Changes to a minibinder against the DUF306 domain-containing protein of Kingella kingae

Target sequence: MIQGAYFILVLYFFAQKVINMIKTAGLWIAMSGIWAVCTVAAPREPKSDASSPRSLAVQWRVVDSSAIRADWARHRIVLDWRNLAQATADAGCNTLTYAVQADTNAQTVQIAVVASTLMACKSGMDIEMALGQALNQQTLHYQWDKADLILRHSNGTTWRLRKQ

Starting binder sequence: QKRFYKPPYSDVEILQAKSLDEARRMLEEEFEQKRAALLAEYGDDDDDNEELVEKYLAEYEQKMNNKLQLVKMRLEAEQQ

This is the structural model for those sequences.
Amino acid sequence: MIQGAYFILVLYFFAQKVINMIKTAGLWIAMSGIWAVCTVAAPREPKSDASSPRSLAVQWRVVDSSAIRADWARHRIVLDWRNLAQATADAGCNTLTYAVQADTNAQTVQIAVVASTLMACKSGMDIEMALGQALNQQTLHYQWDKADLILRHSNGTTWRLRKQ
Amino acid sequence: QKRFYKPPYSDVEILQAKSLDEARRMLEEEFEQKRAALLAEYGDDDDDNEELVEKYLAEYEQKMNNKLQLVKMRLEAEQQ
């Protein structure tokens, strides 16, 4: 399990470069080529995938956790999963950076080694520590409660995330 | 939220270090600076503050080890 997290992180760095190259190279050229050929086949494209309300790849706000007590409205902790290969968490003082590998069949997310900025602040460092411990090299089971994402750690604690 | 310490290196600079020794030296420099900043902020003779400083320094060592692990993984991947 830990060795799998290492390989995911290595692939993550290389995937980041490929994704960035696709964004810069592909924006204008692919659009002009499609409408000359695909007027008949275009309606078959699965349009609902990009607009699914249950995508993991969104910005999340922590609204509750059993791992640590906090005023979540005041602290406003954000996990930015819009790019799972390069996800972040704004833990108030520091930013956590990590890769997320989702298995939608098993309903798990596997998080590799968490990197963090190393500032010190007068408040929020306890929440940052709890969040880092919940994520660093952990596999979390997830389930949906309506639009909320519930992450469950193997120690029984949970984190409730709400889309921003 | 008032920041009282900011490290001199970004995560990118550390993670792209050319060797594990270089990354370690950068992180050790940041550790000494963070220790000094924590002691300046919480260094009064309050027993609760001493425990808090030790807790934050222990967490910093874990974060340092995490980054060294990432550097080691990158360097190993580049050898292939």
């Amino acid at each position: 399990m830990i060795q799998g997290a290492y390989f995911i992180l290595v692939l993550y760095f290389f995937a980041q470069k490929v994704i960035n190259m696709i964004k810069t190279a592909g924006l204008w050229i692919a659009m002009s080529g499609i409408w000359a050929v695909c007027t008949v086949a275009a309606p078959r494209e699965p349009k609902s995938d990009a607009s699914s309300p249950r995508s993991l790849a969104v910005q999340w706000r922590v609204v509750d956790s059993s791992a640590i007590r906090a005023d979540w409205a005041r602290h406003r902790i954000v996990l930015d999963w819009r790019n799972l290969a390069q996800a972040t968490a704004d833990a108030g003082c520091n930013t956590l950076t990590y890769a997320v590998q989702a298995d939608t069949n098993a309903q798990t997310v596997q998080i590799a080694v968490v990197a963090s900025t190393l500032m010190a602040c007068k408040s929020g460092m306890d929440i940052e520590m709890a969040l880092g411990q919940a994520l660093n090299q952990q596999t979390l089971h997830y389930q949906w409660d309506k639009a909320d994402l519930i992450l469950r750690h193997s120690n029984g604690t949970t984190w409730r995330l709400r889309k921003q | 939220q008032k920041r009282f310490y900011k490290p001199p290196y970004s995560d990118v600079e550390i993670l792209q270090a050319k060797s594990l020794d270089e990354a370690r030296r950068m992180l050790e420099e940041e550790f000494e600076q963070k220790r000094a900043a924590l002691l300046a902020e919480y260094g009064d003779d309050d027993d609760d503050n001493e425990e808090l400083v030790e807790k934050y320094l222990a967490e910093y060592e874990q974060k340092m080890n995490n980054k060294l692990q990432l550097v080691k993984m990158r360097l190993e991947a580049e050898q292939q």

Every structure here is predicted, and every verdict on binding is computed from those structures rather than measured.

Design 1. The changes are p.Phe4Leu + p.Gln69Arg. Phe4, in the binder's N-terminal loop, lies against target Ala120, Cys121 and Lys122 and shares a backbone hydrogen bond with Ala120; Gln69, in helix 3, grazes target Val113 and Gln137. Modified in this way, the binder falls sharply in predicted affinity. No reliable complex emerges. Leucine may cover the loop less well than a flat ring, but the new arginine could also be responsible.

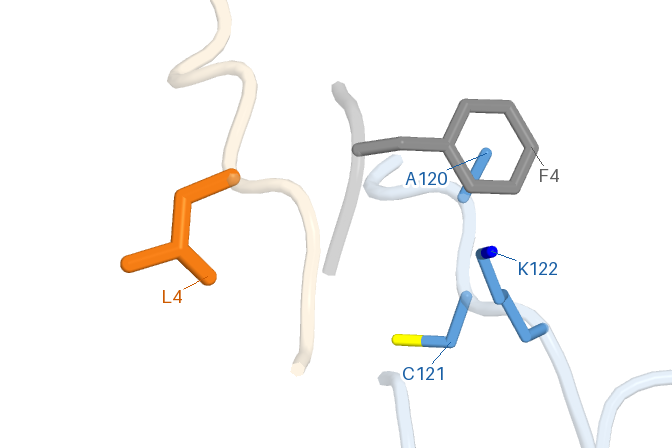
The p.Phe4Leu change, overlaid on the parent's pose beside Ala120, Cys121 and Lys122, with the old side chain gray, the new one orange and target residues blue. Dashes in these pictures mark polar contacts in a single prediction; the text goes by what most predictions agree on, which may be fewer bonds.

Design 2. In p.Phe4Trp + p.Tyr5Leu + p.Glu41Gln, Phe4 is replaced along with Tyr5, which rests on target Met119 and bonds to the Ala120 backbone, and Glu41 of helix 2, which forms a salt bridge with target Lys122. When these enter the parent sequence, predicted binding declines steeply. The binder's placement becomes uncertain. A bulkier ring, a lost ring and a lost charge are all plausible causes.

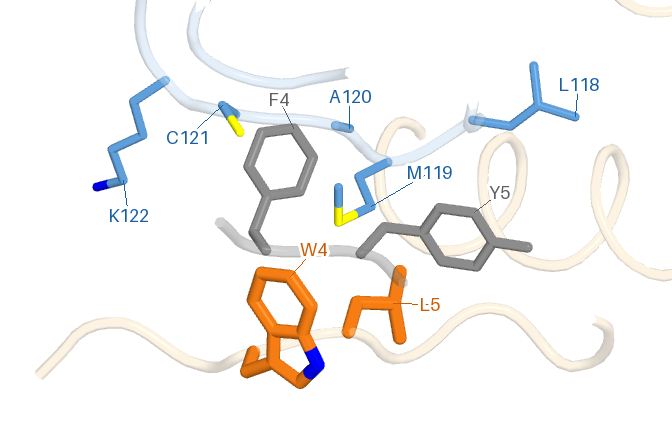
The p.Phe4Trp + p.Tyr5Leu changes, overlaid on the parent's pose along target Leu118 to Lys122.

Design 3. The pair p.Glu41Lys + p.Leu70Met alters the partner of target Lys122 and a helix 3 leucine that touches target Leu9 and Val113. With both applied, binding is expected to be greatly reduced. No trustworthy pose results. Lysine facing lysine would turn attraction into repulsion, though the methionine's share is unknown.

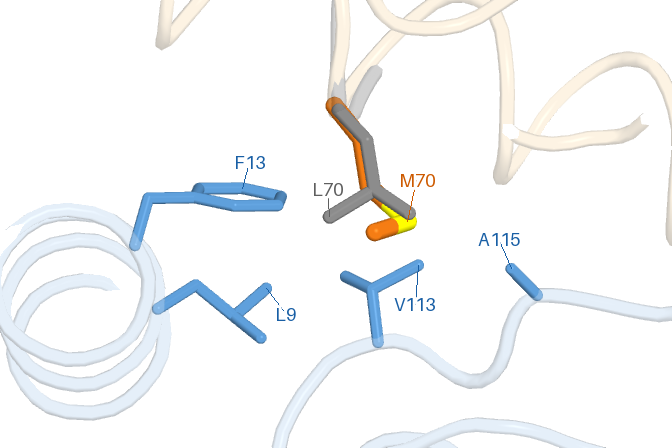
The p.Leu70Met change, overlaid on the parent's pose near target Leu9, Phe13, Val113 and Ala115.

Design 4. The changes p.Glu41Val + p.Glu59Gln remove the acid paired with target Lys122 and another, in helix 3, that lies on target Met129 near the like-charged Glu128. With them, the modelled complex seems far more loosely bound. Its arrangement is unresolved. Any relief of repulsion at position 59 may be outweighed by losing the salt bridge.

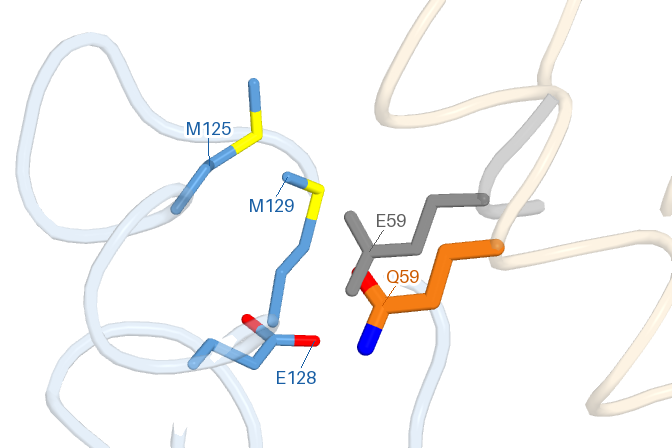
The p.Glu59Gln change beside target Met125, Glu128 and Met129.

Design 5. In p.Arg3Lys + p.Lys67Phe, the loop arginine leans on target Met119, while the helix 3 lysine touches target Leu118 and hydrogen-bonds to the Ser116 backbone. The predicted result is an improvement on the parent sequence, and both changes are carried forward. Lys3 reaches target Cys121 as well as Met119, and Phe67 gives up the hydrogen bond to lie against target Ala115 and Leu118. A ring plausibly suits this nonpolar patch better than a charge, although neither change is tested alone.

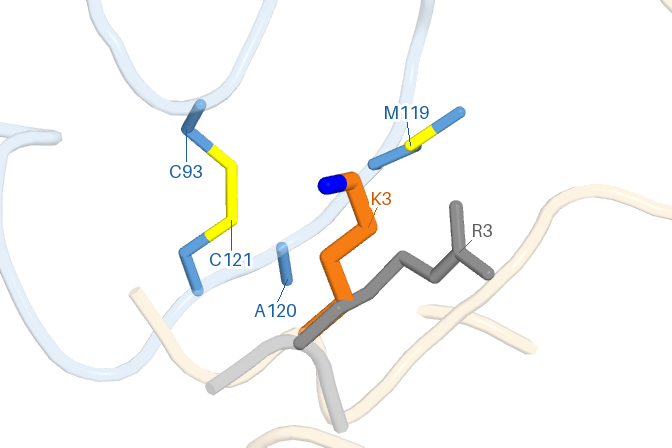
The p.Arg3Lys change beside target Cys93, Met119, Ala120 and Cys121.

Design 6. The set p.Pro7Trp + p.Glu30Asp + p.Ala77Gly replaces a loop proline on target Leu118 and Met119, a helix 2 glutamate on Leu118, and a helix 3 alanine with no lasting target contact. If these changes are made, predicted binding goes down markedly. No dependable pose is found. Tryptophan may crowd the proline's niche, while aspartate shortens the reach to Leu118 and glycine can loosen a helix.

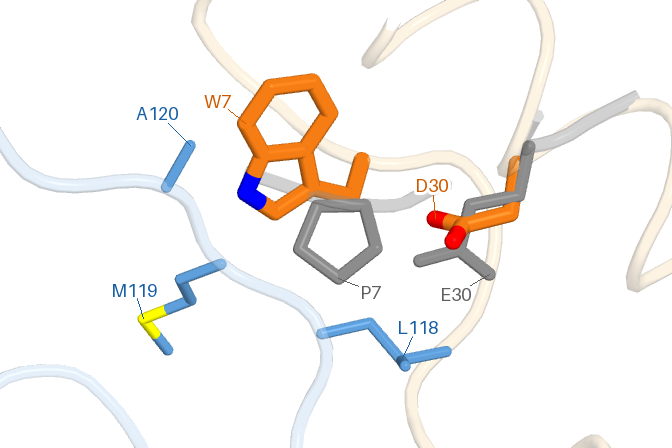
The p.Pro7Trp + p.Glu30Asp changes, overlaid on the parent's pose near target Leu118, Met119 and Ala120.

Design 7. The changes p.Leu15Trp + p.Glu41Met affect a helix 1 leucine that just brushes target Ala115 and the glutamate that contacts and pairs with target Lys122. Through them, the binder's computed affinity falls a long way. The complex is left ill defined. Methionine offers Lys122 no countercharge, and tryptophan may be too large for its site.

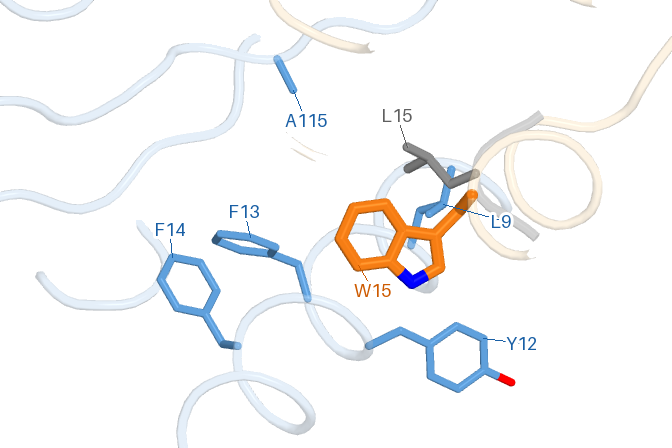
The p.Leu15Trp change near target Leu9, Tyr12, Phe13, Phe14 and Ala115.

Design 8. The pair p.Glu41Gln + p.Glu59Gln turns the acids at target Lys122 and Met129 into amides. When it is introduced into the parent sequence, modelled binding declines severely. No convincing pose remains. Glutamine nearly preserves glutamate's shape, so charge is the likely issue, and the loss at position 41 is shared with several earlier designs.

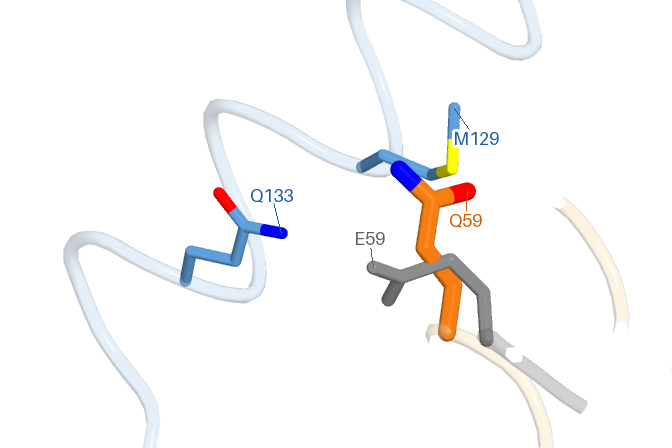
The p.Glu59Gln change, overlaid on the parent's pose near target Met129 and Gln133.

Design 9. The single change p.Phe67Tyr adds a hydroxyl to the ring lying on target Ala115 and Leu118. With it applied, predicted binding is much reduced. Tyr67 keeps Ala115 and gains contact and a hydrogen bond with the Ser116 backbone, but leaves Leu118; binder Glu59 also sits near target Glu128 again. In this setting, the new bond apparently fails to repay the lost nonpolar contact.

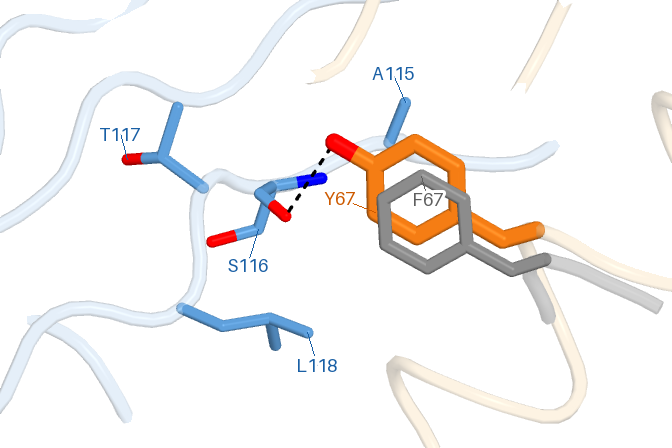
The p.Phe67Tyr change beside target Ala115, Ser116, Thr117 and Leu118.

Design 10. The changes p.Lys63Glu + p.Asn66Asp + p.Ala77Ser all fall in helix 3. Lys63 touches target Leu118, hydrogen-bonds to Ser116 and pairs with Glu128; Asn66 touches target Val113 and hydrogen-bonds to Asn136 and the Val114 backbone; Ala77 has no steady partner. With these changes, the complex seems far looser in the prediction. The binder has no well-defined position. Glu63 would probably repel target Glu128, and aspartate lacks the hydrogen-bond donor of asparagine's side chain.

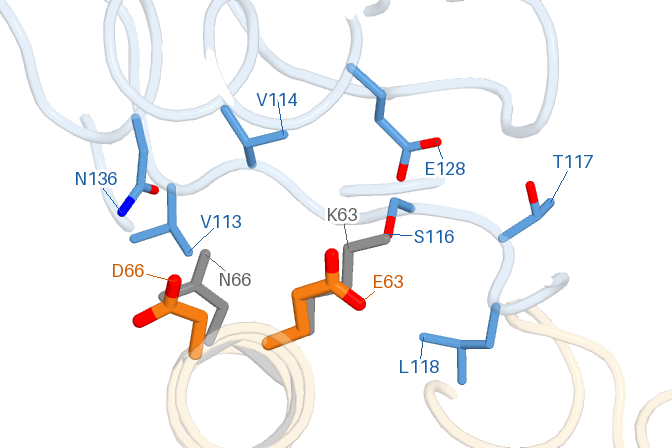
The p.Lys63Glu + p.Asn66Asp changes, overlaid on the parent's pose near target Val113, Val114, Ser116, Leu118, Glu128 and Asn136.

Design 11. The change p.Gln1Asn shortens the binder's first residue, which only skims target Gly92, Cys93, Cys121 and Ser123. The computed result is an improvement, and this design becomes the parent sequence. Asn1 settles against target Cys121 and hydrogen-bonds to Ser123, including its backbone. The shorter side chain seems to hold its amide at a better distance for these bonds.

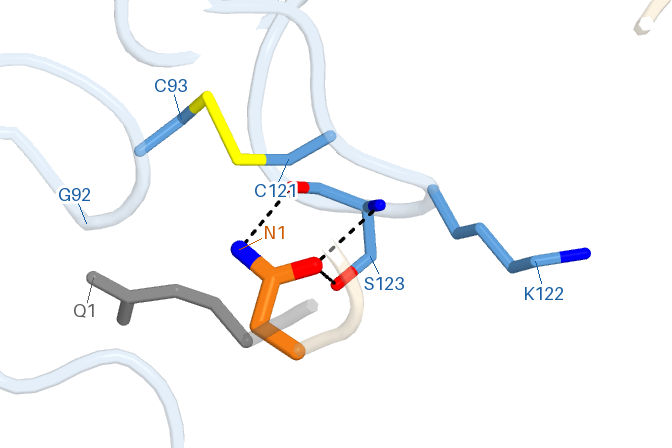
The p.Gln1Asn change beside target Gly92, Cys93, Cys121, Lys122 and Ser123.

Design 12. In p.Gln16Leu + p.Gln69Leu, one glutamine, in helix 1, is at the fringe of target Ala5, and the other rests on target Val113. If both are changed, expected binding goes down sharply. No credible pose is obtained, and the modest contacts of the old residues do not explain so large a loss.

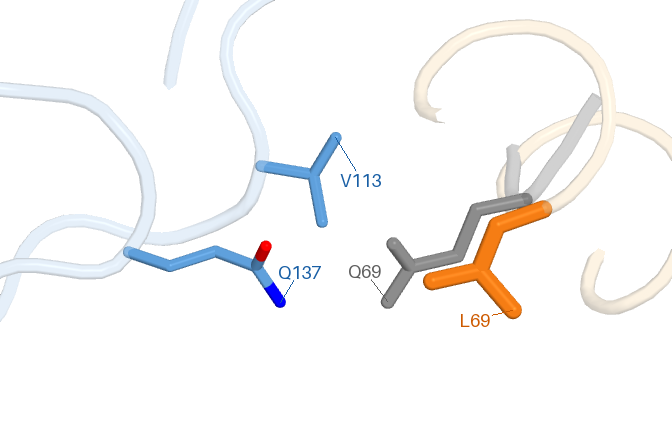
The p.Gln69Leu change, overlaid on the parent's pose near target Val113 and Gln137.

Design 13. The pair p.Lys2Glu + p.Lys34Phe replaces a loop lysine that lies on target Lys122, joined backbone to backbone, and a helix 2 lysine that hydrogen-bonds to the target's Met119 backbone. Through these changes, predicted affinity rises, and both are kept. Glu2 retains the same contacts, while Phe34 trades the hydrogen bond for packing on target Ala120. Removing a like charge beside Lys122 and covering a small nonpolar residue may each help, although Glu2 shows no salt bridge here.

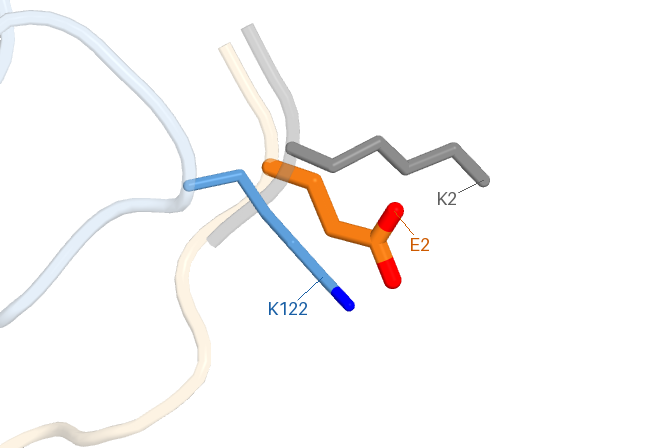
The p.Lys2Glu change beside target Lys122.

Design 14. The change p.Phe4Met replaces the ring that now spans target Ala120, Cys121, Lys122 and Met125. When it is introduced into the parent sequence, computed binding declines steeply. Met4 keeps the backbone bond and the loop contacts but misses Met125, and a new salt bridge from binder Glu2 to target Lys122 does not compensate. The site appears to need the shape of phenylalanine, which also fits the results with leucine and tryptophan.

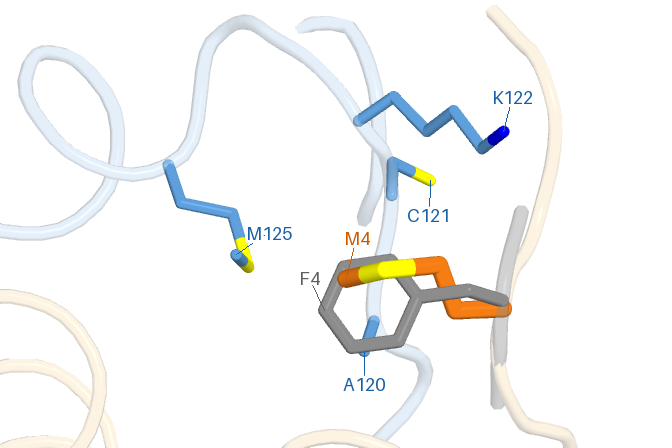
The p.Phe4Met change beside target Ala120, Cys121, Lys122 and Met125.

Design 15. The set p.Glu59Asn + p.Tyr60Phe + p.Met73Gln alters helix 3, where Glu59 touches target Met129, Tyr60 touches target Leu118 and Met73 has no regular partner. With it applied, predicted binding is enhanced, and all three changes pass into the parent sequence. Asn59 and Phe60 keep those contacts and Gln73 grazes target Gln16, while binder Leu15, Glu41 and Leu70 lose some packing. Less negative charge near target Glu128 and a less polar ring on Leu118 could both contribute. Unlike the designs with Gln59, this one retains Glu41.

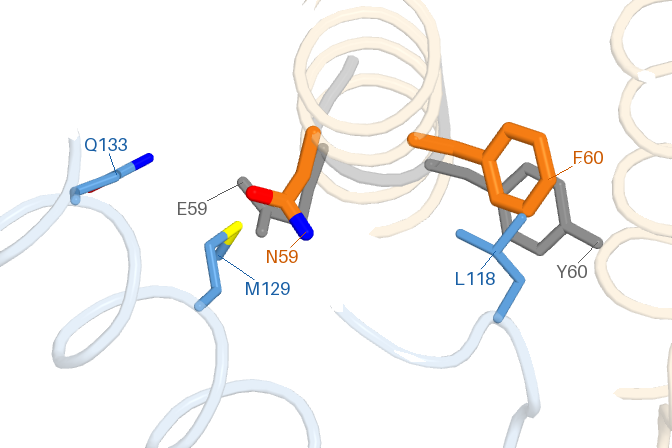
The p.Glu59Asn + p.Tyr60Phe changes near target Leu118, Met129 and Gln133.

Design 16. In p.Phe67Tyr + p.Gln69Gly, the old residues rest on target Ser116 and Leu118, and on target Val113, respectively. With these changes, the modelled complex seems about as tightly bound, and the parent sequence stands. Gly69 leaves Val113. Tyr67 adds target Ala115 and a hydrogen bond to the Ser116 backbone while, unlike in design 9, keeping Leu118. That may be why tyrosine is tolerated, though the glycine and the different parent cloud the comparison.

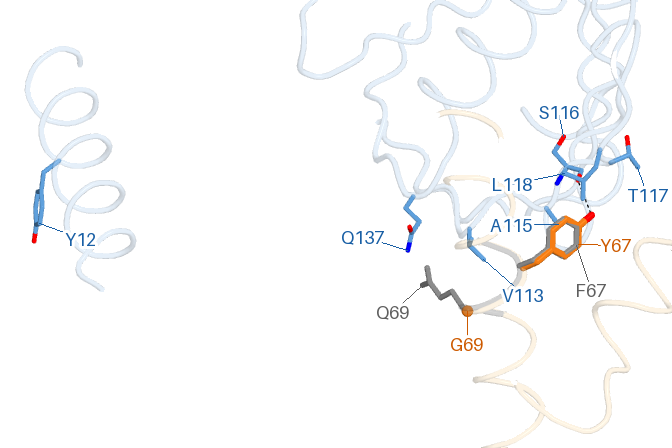
The p.Phe67Tyr + p.Gln69Gly changes near target Val113, Ala115, Ser116, Leu118 and Gln137.

The best overall is design 15, predicted to bind far better than the start and modelled with a confident interface. It carries p.Gln1Asn + p.Lys2Glu + p.Arg3Lys + p.Lys34Phe + p.Glu59Asn + p.Tyr60Phe + p.Lys67Phe + p.Met73Gln.

Final binder sequence: NEKFYKPPYSDVEILQAKSLDEARRMLEEEFEQFRAALLAEYGDDDDDNEELVEKYLANFEQKMNNFLQLVKQRLEAEQQ

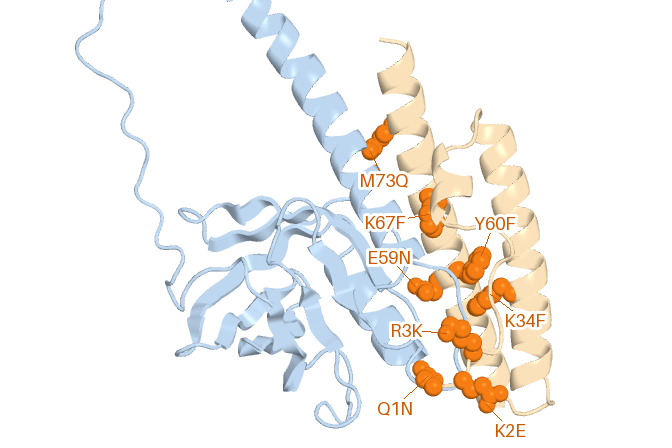
The whole final complex, with the target pale blue, the binder pale orange and the side chains that differ from the start as orange spheres.

The predictions favor a binder whose N-terminal loop follows target Leu118 to Ser123, held by backbone hydrogen bonds from positions 2, 4 and 5. Single changes give the clearest preferences there: a short amide at position 1 for target Ser123, and phenylalanine at position 4, reaching target Met125. Nonpolar side chains, namely Pro7, Phe60 and Phe67, gather on target Leu118, with Phe34 on target Ala120, though the evidence for these comes mostly from combined changes.

Around this patch, the predictions favor an acid at position 41 for target Lys122, a base at 63 for target Glu128, a neutral residue at 59, and asparagine at 66 for target Val114 and Asn136. Every design lacking Glu41 is predicted to fare far worse, although each carries other changes too. The things to avoid are replacing Phe4, removing or reversing those paired charges, and gaining a hydrogen bond at position 67 at the cost of contact with target Leu118.